# Designing a minibinder against transcription elongation factor GreAB

The target is transcription elongation factor GreAB from Pseudoalteromonas phenolica.

Target sequence: MNKQHFIEHLKFALETKLQEAKQAANSARVDATHEQSAAETQYDSLSIESAYLAHGQSERVDDAYRAIKAFDEIYSLNSTETITVGSLLCCENDNERCFWYFIGPAEGGLKLVVKNTPIWVITPSSPLGQLLLNKSLDEAFEWRINSELTEFVITKIL

Starting binder: SIKEKIKEVNEEKDKVEKLLKKFKEYYAGTEEYEEIFESVTENFESIIDFLDDLLKILIKELKKNQ

Predicted complex (target, then binder):
């Protein structure tokens, strides 16, 4: 797995989410606008955010934008000894399956597929994120899912 | 009023979106439950789509009253 290649995919995914949020907000604004008489037509530039406050769409646009900015601040972090925000890591279970995670400042639950490998974005505030933070390469841990403990080993930190 | 109904539907959509966000964050990376994760996510997204459609109807009704 190449971390820079993953980051390029992540940036693309985040920008796509922003553009989709903007498009949804703009589409709702177009549906919501009243026909204006020719005498009342004014070009007052309304931001997409302002135009959709009544439809609740501005929060989604704001969240997508804030996520991009938050991720931009952590792409330069390069700890390979311990898991921190900005780490791309692999955990192996008892069946030698490798699970890839990226510790992001936002967008927990975002799943990317890079070269047929699924990678989950998880946040420090999530149960799995809290468990993984500050662990080291080759460290074993247990994770409980539906009352079943499964053993994992951290095999890569990028 | 129609404006009040639009506000109420937006508030319900926000609550559902926040619940979906919490669900996804909690279960992110849980391979054993990926099918359940996907099914629950799709159900939440369907509810959100319904609320968006309802907003479109209410907005058109507001437009007719002008």
């Amino acid at each position: 797995m190449n971390k820079q290649h993953f980051i390029e995919h992540l940036k693309f995914a985040l920008e796509t989410k922003l553009q989709e949020a903007k498009q949804a907000a703009n589409s709702a604004r177009v549906d919501a606008t009243h026909e204006q008489s020719a005498a009342e037509t004014q070009y007052d530039s309304l931001s997409i955010e302002s135009a959709y406050l009544a439809h609740g769409q501005s929060e989604r646009v704001d969240d997508a934008y804030r996520a991009i900015k938050a991720f931009d601040e952590i792409y330069s972090l390069n700890s390979t000894e311990t898991i921190t925000v900005g780490s791309l890591l692999c955990c192996e279970n008892d069946n030698e399956r490798c699970f890839w995670y990226f510790i992001g400042p936002a967008e927990g639950g975002l799943k990317l597929v890079v070269k047929n490998t699924p990678i989950w974005v998880i946040t420090p505030s999530s149960p799995l994120g809290q468990l993984l933070l500050n662990k080291s390469l080759d460290e074993a841990f247990e994770w409980r899912i539906n009352s079943e403990l499964t053993e994992f080993v951290i095999t890569k930190i990028l | 009023s129609i404006k009040e109904k639009i506000k109420e539907v937006n508030e319900e959509k926000d609550k559902v979106e926040k619940l979906l966000k919490k669900f996804k964050e909690y279960y992110a990376g849980t391979e054993e439950y990926e099918e359940i994760f996907e099914s629950v996510t799709e159900n939440f997204e369907s509810i959100i789509d319904f609320l968006d459609d309802l907003l479109k109807i209410l907005i058109k009704e507001l437009k007719k009253n002008q």

All structures and binding outcomes here are computed rather than measured.

## Variant 1

Following N10S+E25Y, predicted binding is reduced. Binder N10 has no steady contact, but E25 hydrogen-bonds to target T123 and S125. The variant has no reliable pose, perhaps because tyrosine cannot replace a carboxylate between these hydroxyls. The starting design remains the incumbent.

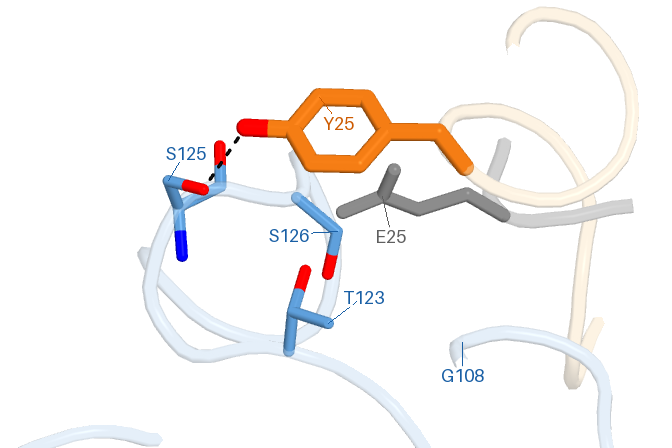
E25Y near target T123 and S125, with the old side chain gray, the new one orange and target residues blue. Here and below, any dashes link polar atoms that lie close in one sampled model; the description keeps to bonds found in a majority of the models.

## Variant 2

Introducing D14M+Y33G increases predicted affinity. Binder D14 sits near the like-charged target E59, whereas methionine rests against target H55, plausibly relieving repulsion. The loop swap gives up packing against target I145 and N146, while binder G29 and T30 gain backbone hydrogen bonds to target W143 and N146. Either swap could be responsible, and both enter the new incumbent.

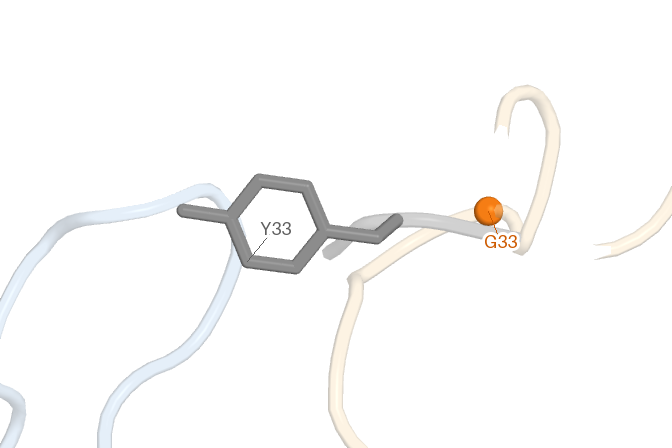
Y33G, with the old binder laid onto the new pose.

## Variant 3

The predicted effect of M14A+E32D is much weaker target engagement. Alanine removes most of the side chain that meets target H55. Aspartate shortens binder E32, which forms a salt bridge with target R97. Lost reach may matter at either site, but no dependable pose emerges to tell.

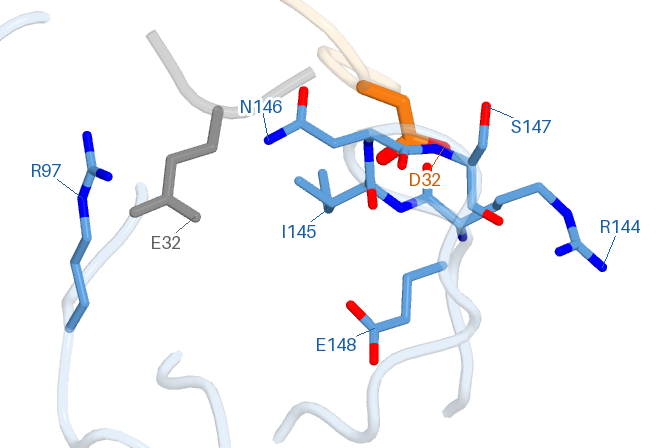
E32D laid onto the earlier pose, near target R97 and N146.

## Variant 4

E25R+G29R+I59L likely disfavors complex formation strongly. Arginines replace both the acid bonded to target T123 and S125 and the loop glycine bonded to target W143; binder I59 has no steady partner. Their bulk and charge could explain why the variant cannot be placed with confidence.

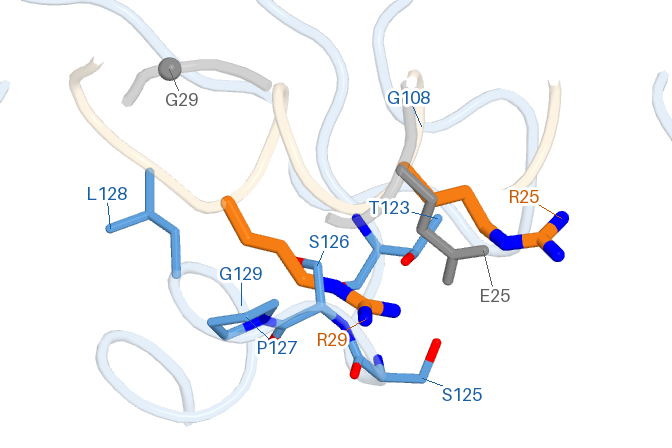
G29R and E25R laid onto the earlier pose, near target T123, S125 and P127.

## Variant 5

The short version for K24R+E38D: likely worse binding. Binder R24 hydrogen-bonds to the backbone of target G109, where lysine packed, and D38 loses a glancing contact with target K111. The bonds from binder G29 and T30 to target W143 and N146 disappear, which may outweigh the gain.

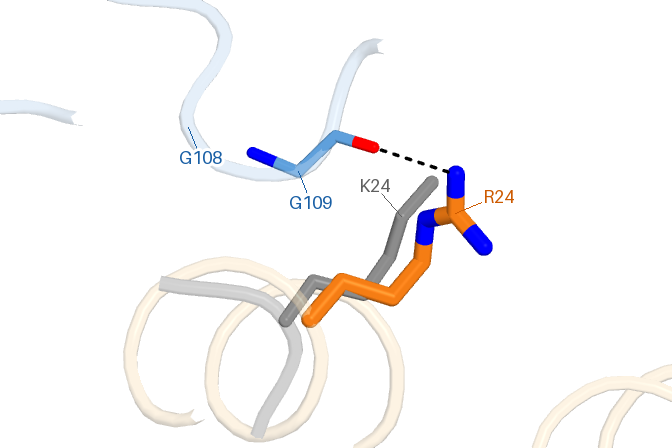
K24R beside target G108 and G109.

## Variant 6

Following N10L+E25K, predicted binding is sharply reduced. No trustworthy pose remains. Binder N10 has no steady contact to lose, so suspicion falls on lysine, which cannot accept hydrogen bonds from target T123 and S125.

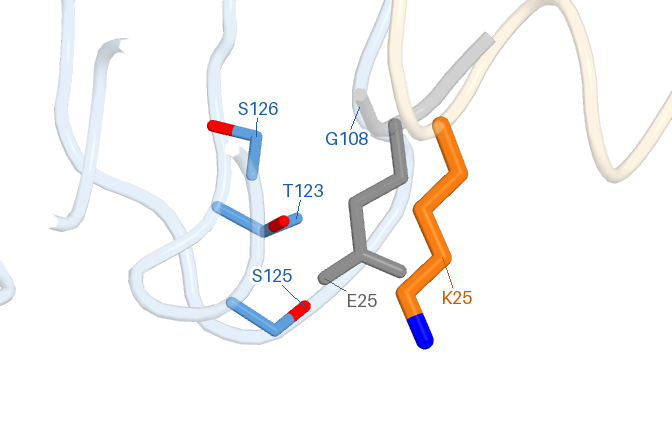
E25K near target T123 and S125.

## Variant 7

Introducing Y26F+E31R decreases predicted affinity. Binder F26 still lies against target P127, so that contact survives without the hydroxyl. Binder R31 packs against target F99 and I145 but brings positive charge near target R97. Repulsion may contribute, as may the loss of the G29 and T30 bonds to target W143 and N146.

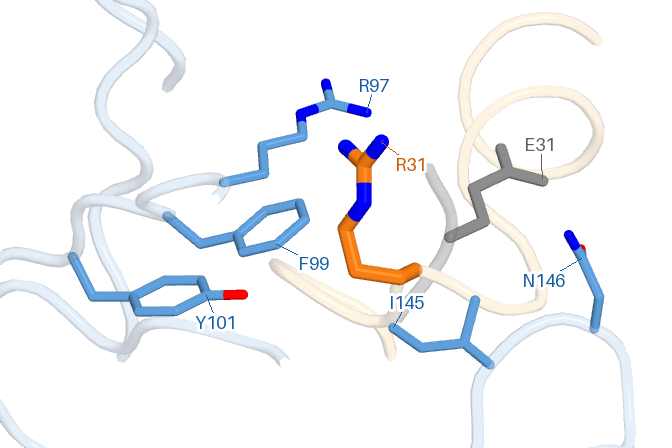
E31R among target R97, F99 and I145.

## Variant 8

With E17D+Y26K, modelled engagement falls far below the incumbent's. One swap shortens the acid paired with target R60, and the other removes the ring lying on target P127. Either could account for the lack of a reliable pose.

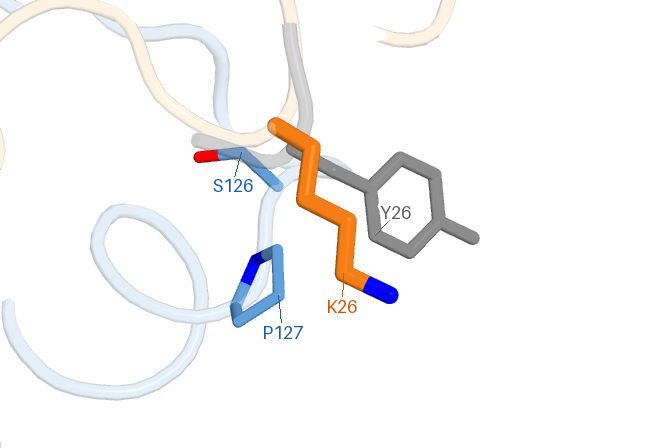
Y26K laid onto the earlier pose, beside target S126 and P127.

## Variant 9

M14Q+Y26N likely disfavors complex formation by a wide margin. Polar amides replace the helix 1 side chains that rest on target H55 and P127. The pose becomes uncertain, consistent with a need for nonpolar packing at one or both sites.

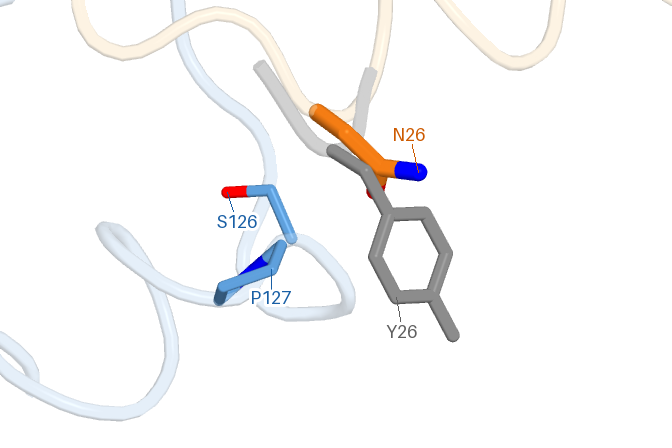
Y26N beside target S126 and P127.

## Variant 10

The short version for E25R+Y26F: likely much worse binding. The binder cannot be confidently placed. Since F26 preserves the contact with target P127 in variant 7, losing the acid at target T123 and S125 is the likelier cause.

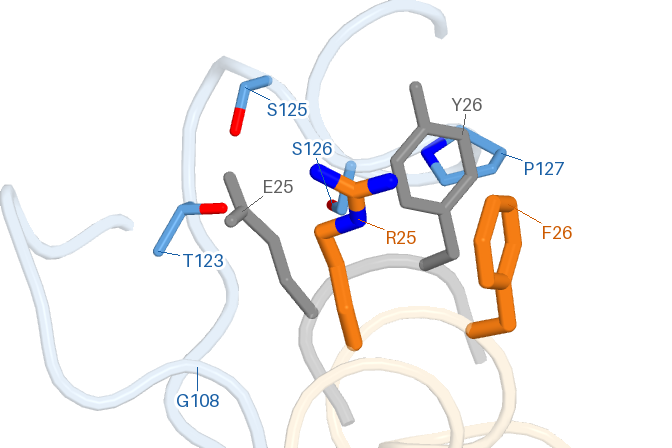
E25R and Y26F near target T123, S125 and P127.

## Variant 11

Following A28V+T30V, predicted binding is reduced. Binder V28 extends its packing from target W120 to G109 and I122, and binder V30 meets target W143 and I145. However, the pose shifts and binder E32 loses its salt bridge with target R97. Branched side chains may crowd this loop despite adding nonpolar contact.

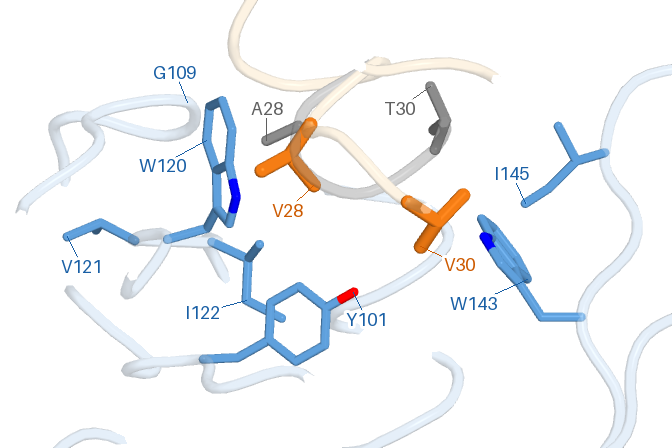
A28V and T30V among target W120, I122, W143 and I145.

## Variant 12

Introducing K13N+E25D+K56A increases predicted affinity. Binder N13 removes a positive charge near target R60, D25 keeps the hydrogen bonds to target T123 and S125, and A56 has no steady contact. Binder K21 and D52 gain salt bridges to target D63 and R60, respectively. Better charge matching is a plausible explanation, and all three swaps pass into the new incumbent.

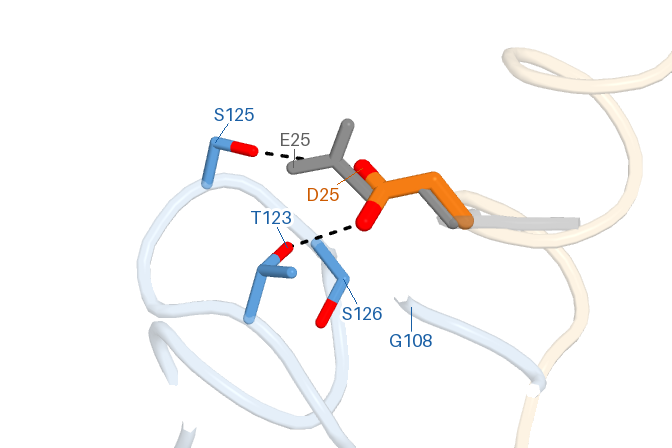
E25D near target T123 and S125.

## Variant 13

The predicted effect of D25Y+Y26F+E34K is a steep drop in engagement. Besides losing the acid at target T123 and S125, the binder reverses the charge of E34, which pairs with target K111. No dependable pose survives, and either change could explain that.

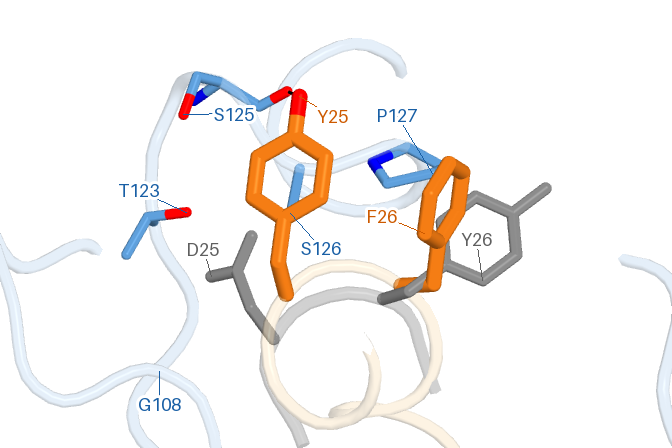
D25Y and Y26F near target T123, S125 and P127.

## Variant 14

L55N+A56N likely disfavors complex formation. On helix 2, binder L55 packs against target L53; N55 loses this contact, and N56 only grazes the same leucine. Amides probably suit that nonpolar surface poorly. Binder G29 and T30 also lose their bonds to target W143 and N146.

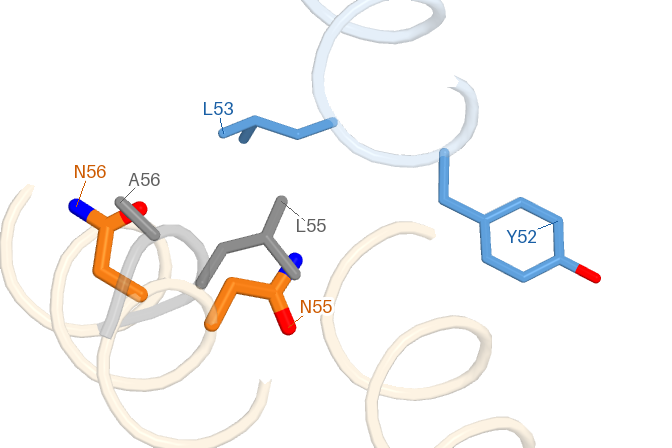
L55N and A56N near target Y52 and L53.

## Variant 15

The short version for K3M+N13K+K63R: likely much worse binding. Binder M3 loses lysine's contacts with target S45 and E49, and K13 restores a like charge beside target R60. Binder R63 meets target A32, giving up a salt bridge with target E35 and packing with L46. The pose shifts, and the contributions cannot be separated.

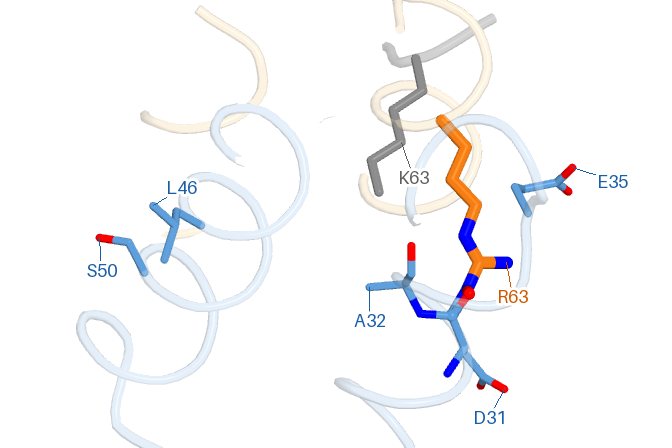
K63R among target A32, E35 and L46.

## Variant 16

Following N10D+E31T, predicted binding is enhanced. Binder position 10 moves from target Y52 to A54 and hydrogen-bonds to the backbone of target H55 and G56. A carboxylate suits the exposed backbone NH groups at a helix start, which may explain the gain. Binder position 31 makes only marginal contact before and after. This pair gives the new incumbent.

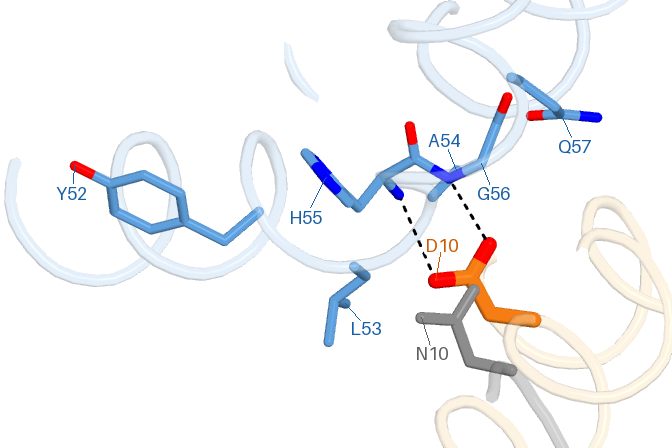
N10D beside target A54, H55 and G56.

## Variant 17

Introducing K21R+I48W greatly decreases predicted affinity. Binder R21 keeps the salt bridge to target D63, and W48 leans on target R60, which isoleucine only brushes. Binder E17 now lies near the like-charged target D63, but the contacts do not readily explain so large a loss.

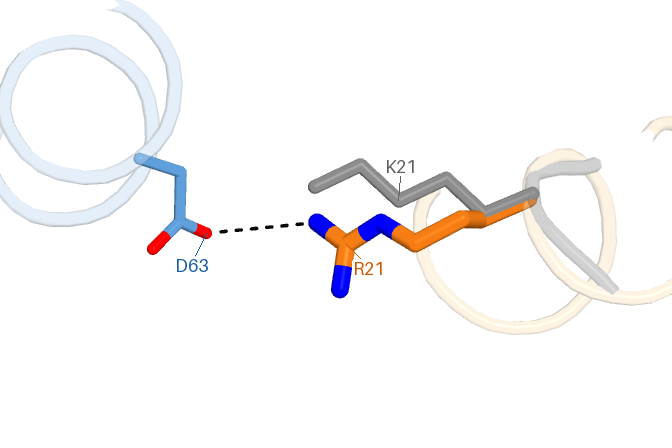
K21R beside target D63.

## Variant 18

With E38D+L51N, modelled engagement improves on the incumbent's. Binder D38 retains the salt bridge with target K111, and position 51 has no steady contact either way, so the contacts leave the gain unexplained. E38D also appears in the lower-ranked variant 5, with a different partner swap and background. Both swaps are kept.

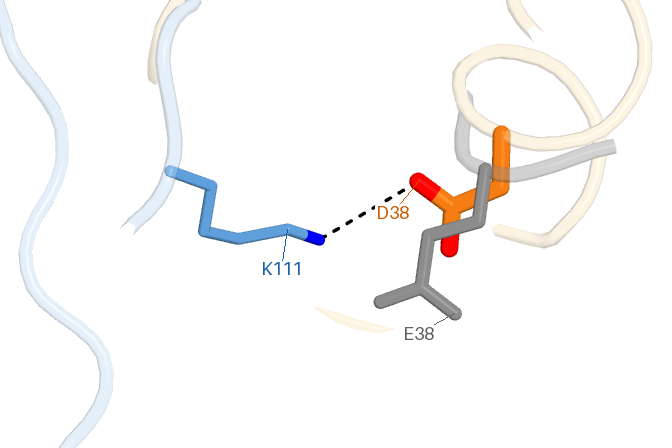
E38D beside target K111.

## The final design

Variant 18 is the overall best, with predicted binding far better than the start's. It carries N10D+K13N+D14M+E25D+E31T+Y33G+E38D+L51N+K56A.

Final sequence: SIKEKIKEVDEENMKVEKLLKKFKDYYAGTTEGEEIFDSVTENFESIIDFNDDLLAILIKELKKNQ

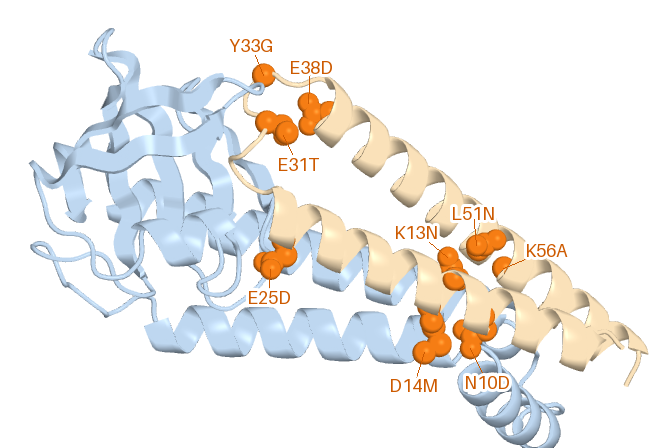
The final complex, with the target pale blue, the binder pale orange and side chains that differ from the start as orange spheres.

## What this target wants

Because the swaps come in groups, preferences at single positions are inferences. Most consistently, the predictions favor an acid at binder position 25, facing target T123 and S125: every variant with tyrosine, arginine or lysine there lacks a reliable pose. Elsewhere on helix 1, they favor aspartate at 10 for the target backbone at H55 and G56, methionine at 14 nearby, and an aromatic ring at 26 for target P127. Around target R60, they favor acidic binder residues at 17 and 52 and a neutral one at 13, while binder K21 pairs with target D63.

In the binder's loop, the predictions favor small residues at 28 and 29, backbone bonds to target W143 and N146, and glutamate at 32 for target R97. On helix 2, the favored design sets F37 against target W120 and an acid at 38 against target K111, and keeps leucine at 55 and lysine at 63.

The predictions argue against positive charge beside target R60, R97 or K111, extra bulk at binder positions 28 and 29, and polar replacements for the packing side chains at 14, 26 and 55.